Interviewer: The target is a BolA family transcriptional regulator from Gammaproteobacteria: MTKDQIRDLIQAGLPNAQVDVRGDDGQHFEAVVICPDFAGKMPIAQHRMVYATLGDKMGRDIHALQLTTRAAP

The starting binder is a nanobody: QVQLVESGGGLVQAGGSLRLSCAASESTLSDYVVGWFRQAPGPEREFVATIFWDGSITYYRNSVKGRFTISRDNAKNTVYLQMNNMKPEDTAVYYCAAERRAGFGEPEEYKYWGQGTQVTVSS

Modelled complex:
């Protein structure tokens, strides 16, 4: 998968989010997801919401993804 | 190694506009989060704006929202800060800063810094 495909999947699943993805090697990705829907949630719950947008592609088509999640900047 | 050079500072009348540039010479800036900070007389550098790797995430200090726009041009390896409707309180030395990892509004999150460019807003 490409960084743009990952960005688009996360954005589609979290319409209120701001999403940026880096992955120069196409293997190891970093994503920043800023979403008001994360407010009041623990980091593990925020990460689960992001992983839900990727479905079974996480682990199949996405080898490594580091997440940074925030309710606001 | 990242070397950052700010340009475009100067004197402007209140209500006027300036465009600052941050260019890198030895690294591809698109690999970095870039922030603009400013320092008036006093000990702290104040967050102004940040732009992430592909430009999909930008955010601003509340007092500059709607007046300042951060952008990037990867073909020119340059990040810009367009400053419109400037006010005397915008007077400061402006610094660009870069960090490979996710960086937000804290100066300590940024590893590389430019030398600064003076911006002065007269009334």
């Amino acid at each position: 998968m490409t960084k743009d495909q990952i960005r688009d999947l996360i954005q589609a699943g979290l319409p209120n989010a701001q999403v940026d993805v880096r992955g120069d090697d196409g293997q190891h990705f970093e994503a920043v997801v800023i979403c008001p829907d994360f407010a009041g949630k623990m980091p593990i719950a925020q990460h689960r919401m992001v992983y839900a947008t990727l479905g079974d592609k996480m682990g199949r088509d996405i080898h490594a993804l580091q997440l940074t999640t925030r309710a606001a900047p | 190694q990242v070397q950052l050079v700010e340009s475009g500072g100067g004197l402007v009348q209140a209500g006027g506009s300036l465009r600052l540039s941050c260019a890198a010479s030895e690294s591809t800036l698109s690999d970095y989060v870039v922030g603009w900070f400013r320092q008036a007389p006093g000990p702290e550098r104040e967050f102004v704006a940040t732009i992430f790797w592909d430009g999909s995430i930008t955010y601003y200090r509340n007092s500059v929202k709607g007046r300042f726009t951060i952008s990037r041009d990867n073909a020119k390896n340059t990040v810009y800060l367009q400053m419109n409707n400037m006010k005397p309180e915008d007077t400061a030395v402006y610094y660009c800063a870069a960090e490979r990892r996710a960086g937000f509004g804290e100066p300590e999150e940024y590893k590389y810094w430019g030398q600064g460019t003076q911006v002065t807003v007269s009334s």

With each chain numbered sequentially, where do they meet?

Designer: The nanobody's CDR2 lies along the target's strand from Gln18 to Arg22, near a helix bearing Lys3, Asp4 and Arg7. CDR3 reaches the target's Val32, Ile34, Thr68 and Arg70, while CDR1 approaches its Asp24 loop. All structures and binding effects here are model predictions, and experiments might disagree.

Interviewer: What does the nanobody mutation p.Phe52Val do?

Designer: It is expected to hurt. Phe52 rests against the target's Asp20 and Val32, and with valine no reliable pose emerges. The smaller side chain probably leaves that space underfilled.

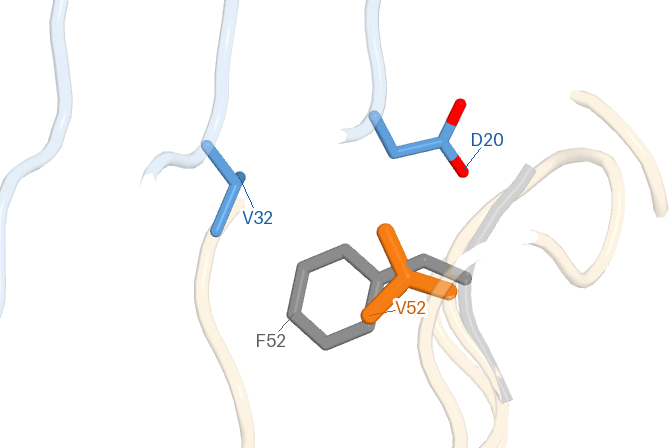
p.Phe52Val beside target Asp20 and Val32, with the old side chain gray, the new one orange and target residues blue. In every panel, a dashed line is a polar contact in that particular model; the text goes by what most predictions agree on, which may be fewer bonds.

Interviewer: And p.Tyr59Arg?

Designer: Predicted binding is about unchanged, so the start remains the incumbent, our best so far. Tyrosine lies against the target's Pro73, while arginine only grazes it and Ile34. New backbone hydrogen bonds elsewhere may offset the lost packing.

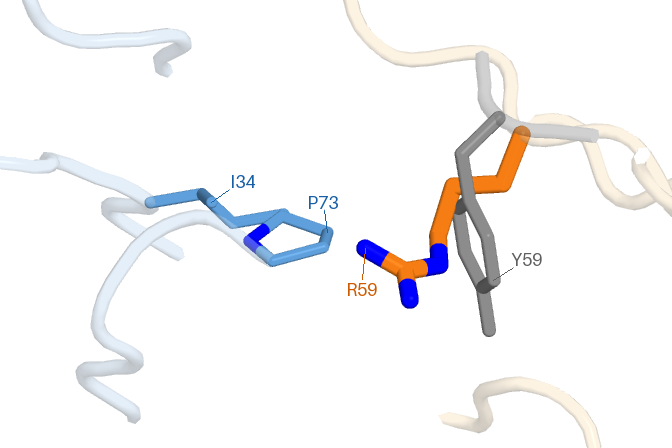
p.Tyr59Arg with target Ile34 and Pro73.

Interviewer: What about p.Phe52Met/p.Ser56Ala/p.Phe104Tyr?

Designer: The predicted effect is negative, and the pose becomes uncertain. In the incumbent, Phe52 and Ser56 touch the target's Asp20, and Phe104 covers a patch around its Val32 and Ile34. Any of the three mutations could be responsible.

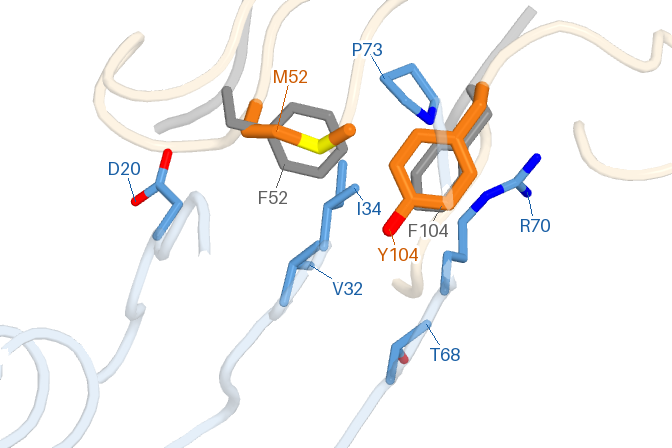
p.Phe52Met/p.Phe104Tyr with target Asp20, Val32, Ile34 and Arg70.

Interviewer: How does p.Trp53Lys fare?

Designer: Predicted binding is much weaker, with no dependable pose. Trp53 spans the target's Asp20, Val21, Arg22, Glu30 and Val32. Lysine might seem to suit the acids, but presumably cannot replace a broad ring.

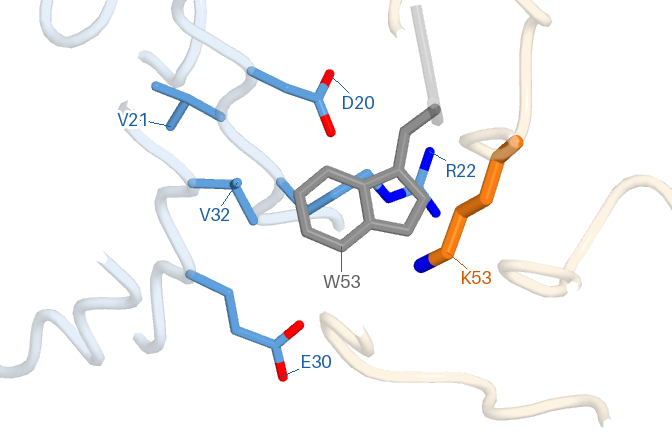
p.Trp53Lys with target Asp20, Val21, Arg22, Glu30 and Val32.

Interviewer: What happens with p.Ser56Met?

Designer: The modelled interface improves, making this the incumbent. Serine touches only the target's Asp20; methionine also reaches Arg7, plausibly lying along its aliphatic stem. Backbone hydrogen bonds to Asp20 form at nanobody positions 55 and 56, and nanobody Asp54 gains a salt bridge to target Lys3.

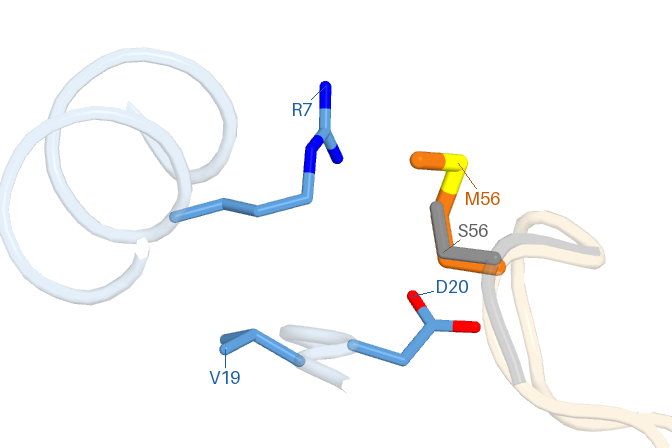
p.Ser56Met with target Arg7, Val19 and Asp20.

Interviewer: And p.Trp53Phe/p.Ala102Phe/p.Phe104Trp?

Designer: The combination is predicted to be harmless but no better, so the incumbent stays. Phe53 keeps the target's Asp20, Arg22 and Val32 but loses Val21 and Glu30. Phe102 takes over Phe104's patch, and Trp104 sits on target Ile34 and Pro73. Gains may be masking losses.

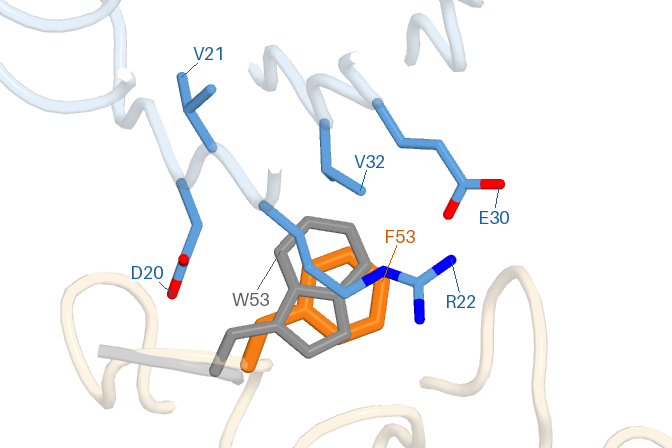
p.Trp53Phe with target Asp20, Val21, Arg22, Glu30 and Val32.

Interviewer: Where does p.Met56Ser/p.Glu99Asp/p.Glu106Asp lead?

Designer: The modelled interface deteriorates sharply. Serine gives up the target's Arg7, the bridge to its Lys3 disappears, and nanobody Ala102 loses its contacts. Positions 99 and 106 have no lasting target contact before or after, though they could affect CDR3's shape.

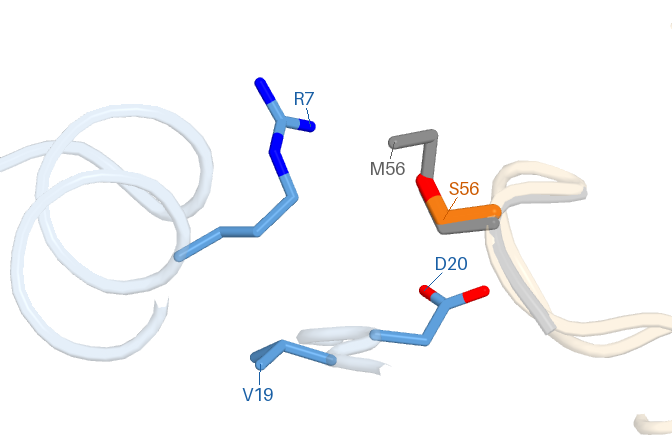
p.Met56Ser with target Arg7, Val19 and Asp20.

Interviewer: What does p.Tyr59Leu do?

Designer: It is expected to help, and it is carried forward. Both side chains touch the target's Pro73, and nanobody Trp53 actually loses a backbone hydrogen bond, so the contacts don't explain the gain.

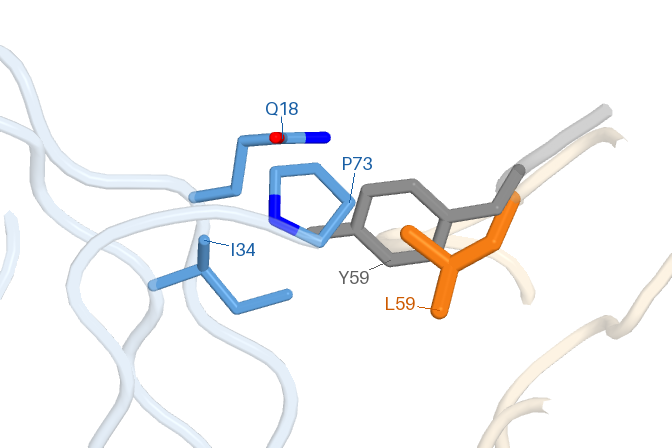
p.Tyr59Leu with target Gln18, Ile34 and Pro73.

Interviewer: And p.Met56Thr?

Designer: Predicted binding is weaker, so methionine stays. Threonine adds hydrogen bonds to the target's Asp20 and the backbone of Val19 but loses Arg7. Here that packing seems worth more than the extra polar contacts.

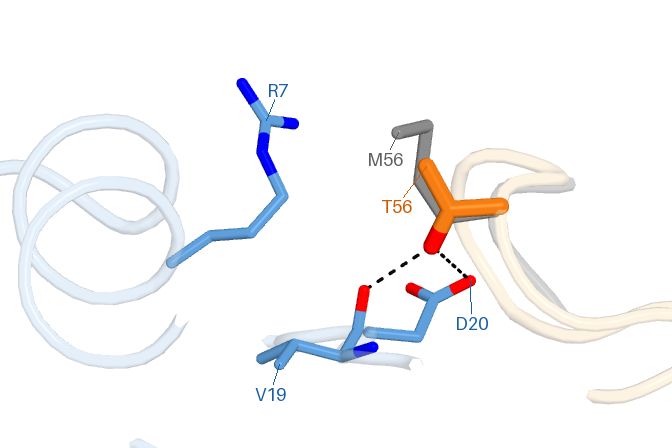
p.Met56Thr with target Arg7, Val19 and Asp20.

Interviewer: How about p.Leu59Val?

Designer: The predicted effect is neutral, and leucine is kept. Valine still meets the target's Pro73, although nanobody Phe104 slips off target Val32. Either aliphatic side chain appears adequate.

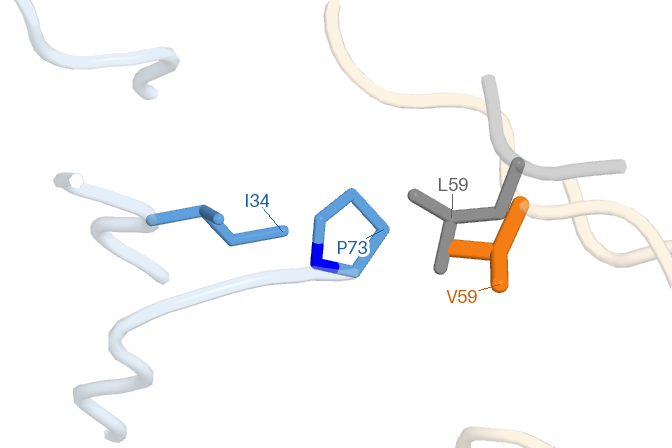
p.Leu59Val with target Ile34 and Pro73.

Interviewer: What comes of p.Phe52Tyr/p.Met56Ser/p.Leu59Tyr?

Designer: It is predicted to be very harmful, leaving no trustworthy pose. It reverses both earlier gains and adds a hydroxyl to the ring that meets the target's Asp20 and Val32. That hydroxyl may fit poorly, but this step doesn't isolate it.

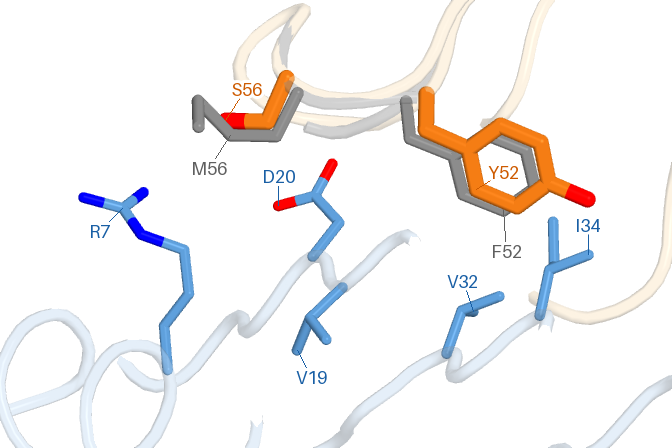
p.Phe52Tyr/p.Met56Ser with target Arg7, Asp20 and Val32.

Interviewer: And p.Met56Trp/p.Arg100Tyr/p.Phe104Ile?

Designer: This is expected to hurt badly, and the binding mode is unresolved. The incumbent has Met56 on the target's Arg7, Arg100 in a backbone hydrogen bond with its Arg22, and Phe104 on its Val32, Thr68 and Arg70. Crowding at 56 or lost coverage at 104 could contribute.

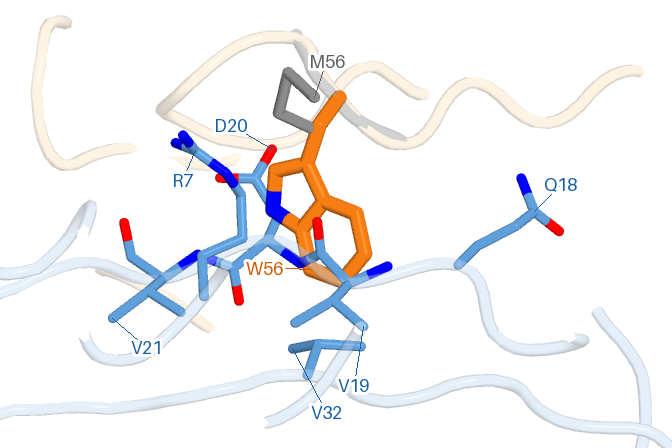
p.Met56Trp laid onto the earlier design's pose, with target Arg7, Val19 and Asp20.

Interviewer: What about p.Glu109Asp?

Designer: Predicted binding hardly moves, and the incumbent stands. Glu109 pairs with the target's Arg70 in the starting design, but by now neither acid holds a steady contact.

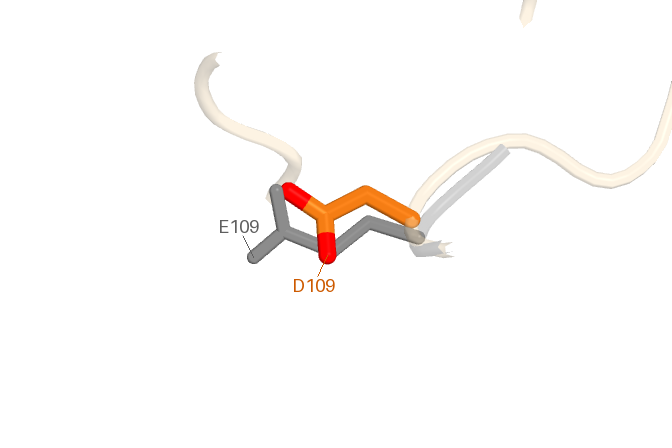
p.Glu109Asp, with no target residue close enough to draw.

Interviewer: How does p.Ile57Phe turn out?

Designer: The predicted effect is strongly negative. Isoleucine nestles among the target's Gln18, Val19, Asp20, Val32 and Ile34. Phenylalanine keeps Gln18 and Ile34 and reaches Pro73, but abandons the other three, suggesting that the ring doesn't fit the same space.

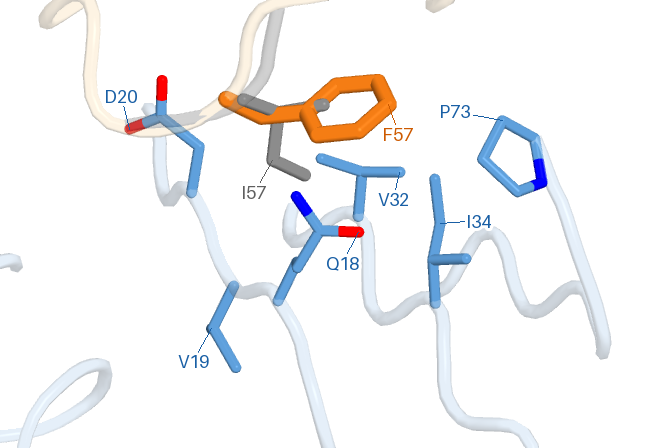
p.Ile57Phe with target Gln18, Val19, Asp20, Val32, Ile34 and Pro73.

Interviewer: And p.Asp31Glu/p.Asp54Ile/p.Met56Thr?

Designer: Predicted binding is stronger, giving a new incumbent. Asp31 merely sits near the target's like-charged Asp24; the longer glutamate forms a salt bridge with Arg22 and hydrogen-bonds to the backbone of Gly23 and Asp24. Ile54 gives up the bridge to target Lys3, but removes a negative charge near Asp4 and Asp20 and packs against Lys3, Asp4, Arg7 and Val21.

Thr56, unfavorable alone, now touches target Arg7 as well as making its hydrogen bonds. Its value may depend on its neighbours, and no single mutation can take the credit.

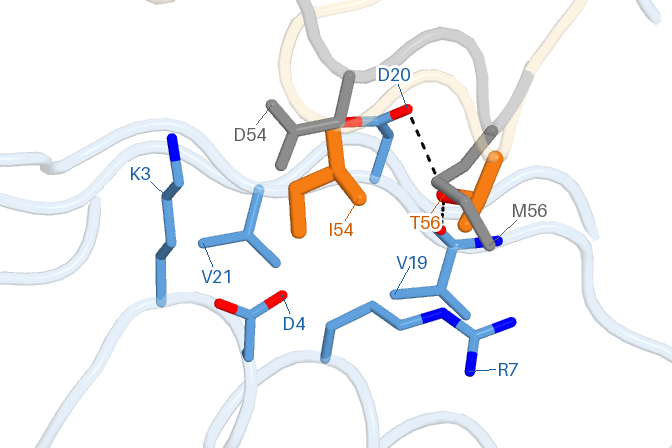
p.Asp54Ile/p.Met56Thr with target Lys3, Asp4, Arg7, Val19, Asp20 and Val21.

Interviewer: What does p.Glu31Ala do?

Designer: The modelled interface deteriorates. Alanine only brushes the target's Arg22 and Asp24, losing the salt bridge and hydrogen bonds, and nanobody Ser30 lets go of Asp24 too. Glutamate's reach and polar tip appear to matter.

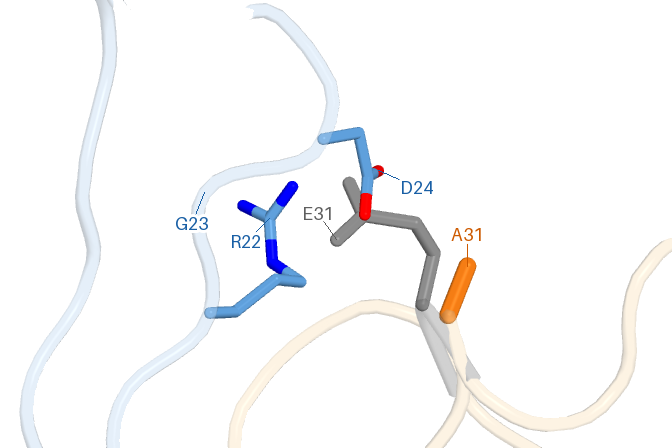
p.Glu31Ala with target Arg22, Gly23 and Asp24.

Interviewer: And p.Glu31Asp/p.Ile54Asp/p.Glu109Asp?

Designer: Predicted binding is far weaker. Asp31 loses glutamate's contacts. Asp54 forms a salt bridge with the target's Arg7, but sacrifices the packing and again sits near Asp4 and Asp20, while nanobody Thr56 loses its contact with Arg7. Position 109 remains unengaged and was neutral alone, so the other two are the likelier causes.

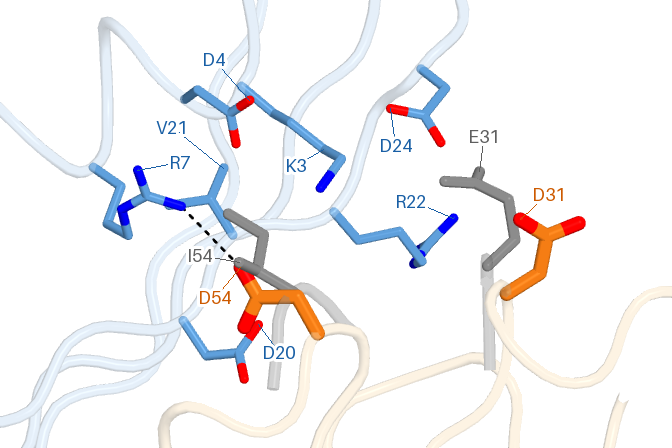
p.Glu31Asp/p.Ile54Asp with target Asp4, Arg7, Asp20, Arg22 and Asp24.

Interviewer: What about p.Ile54Leu?

Designer: It is predicted to be harmless, without a gain, so isoleucine stays. Leucine keeps the target's Lys3, Arg7 and Val21 but not Asp4. Nanobody Glu31 loses its bridge to target Arg22, which suggests that this bridge alone doesn't account for glutamate's value.

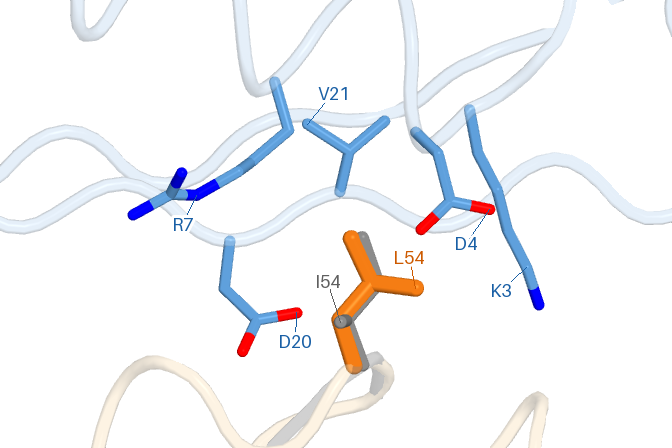
p.Ile54Leu with target Lys3, Asp4, Arg7, Asp20 and Val21.

Interviewer: Which design is best overall?

Designer: The one carrying p.Asp31Glu/p.Asp54Ile/p.Ser56Thr/p.Tyr59Leu. Its predicted binding is far stronger than the start's, and its interface is confidently modelled.

Its sequence is: QVQLVESGGGLVQAGGSLRLSCAASESTLSEYVVGWFRQAPGPEREFVATIFWIGTITLYRNSVKGRFTISRDNAKNTVYLQMNNMKPEDTAVYYCAAERRAGFGEPEEYKYWGQGTQVTVSS

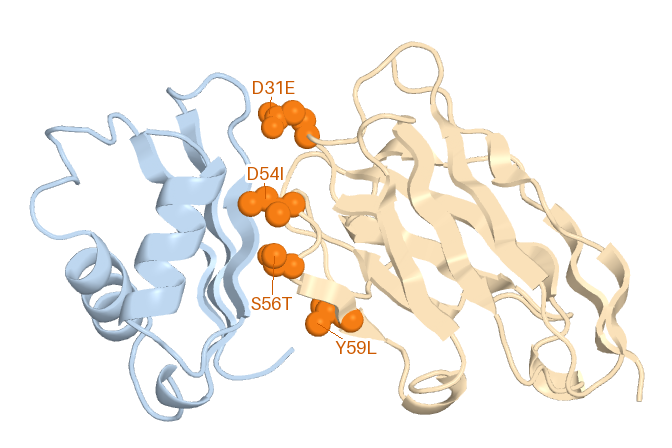
The final complex, with the target pale blue, the nanobody pale orange and side chains that differ from the start as orange spheres.

Interviewer: So what does this target want from a binder?

Designer: The predictions favor a closely fitted CDR2, with backbone hydrogen bonds from positions 53 to 57 to the target's Asp20. They favor phenylalanine at 52, an aromatic ring at 53 and isoleucine at 57, all meeting the target's Val32. Position 54 seems best with a branched hydrophobic side chain against the helix, 56 with one that reaches target Arg7, and 59 with leucine or valine beside target Pro73.

Outside CDR2, they favor glutamate at 31 for the target's Gly23 and Asp24 loop. Phe104 covers the target's Val32, Thr68 and Arg70, though it is never changed alone.

They argue against valine at 52, lysine at 53, phenylalanine at 57, alanine at 31 and the pair of aspartates at 31 and 54. Above all, they caution against trading snug packing for an extra hydrogen bond or salt bridge.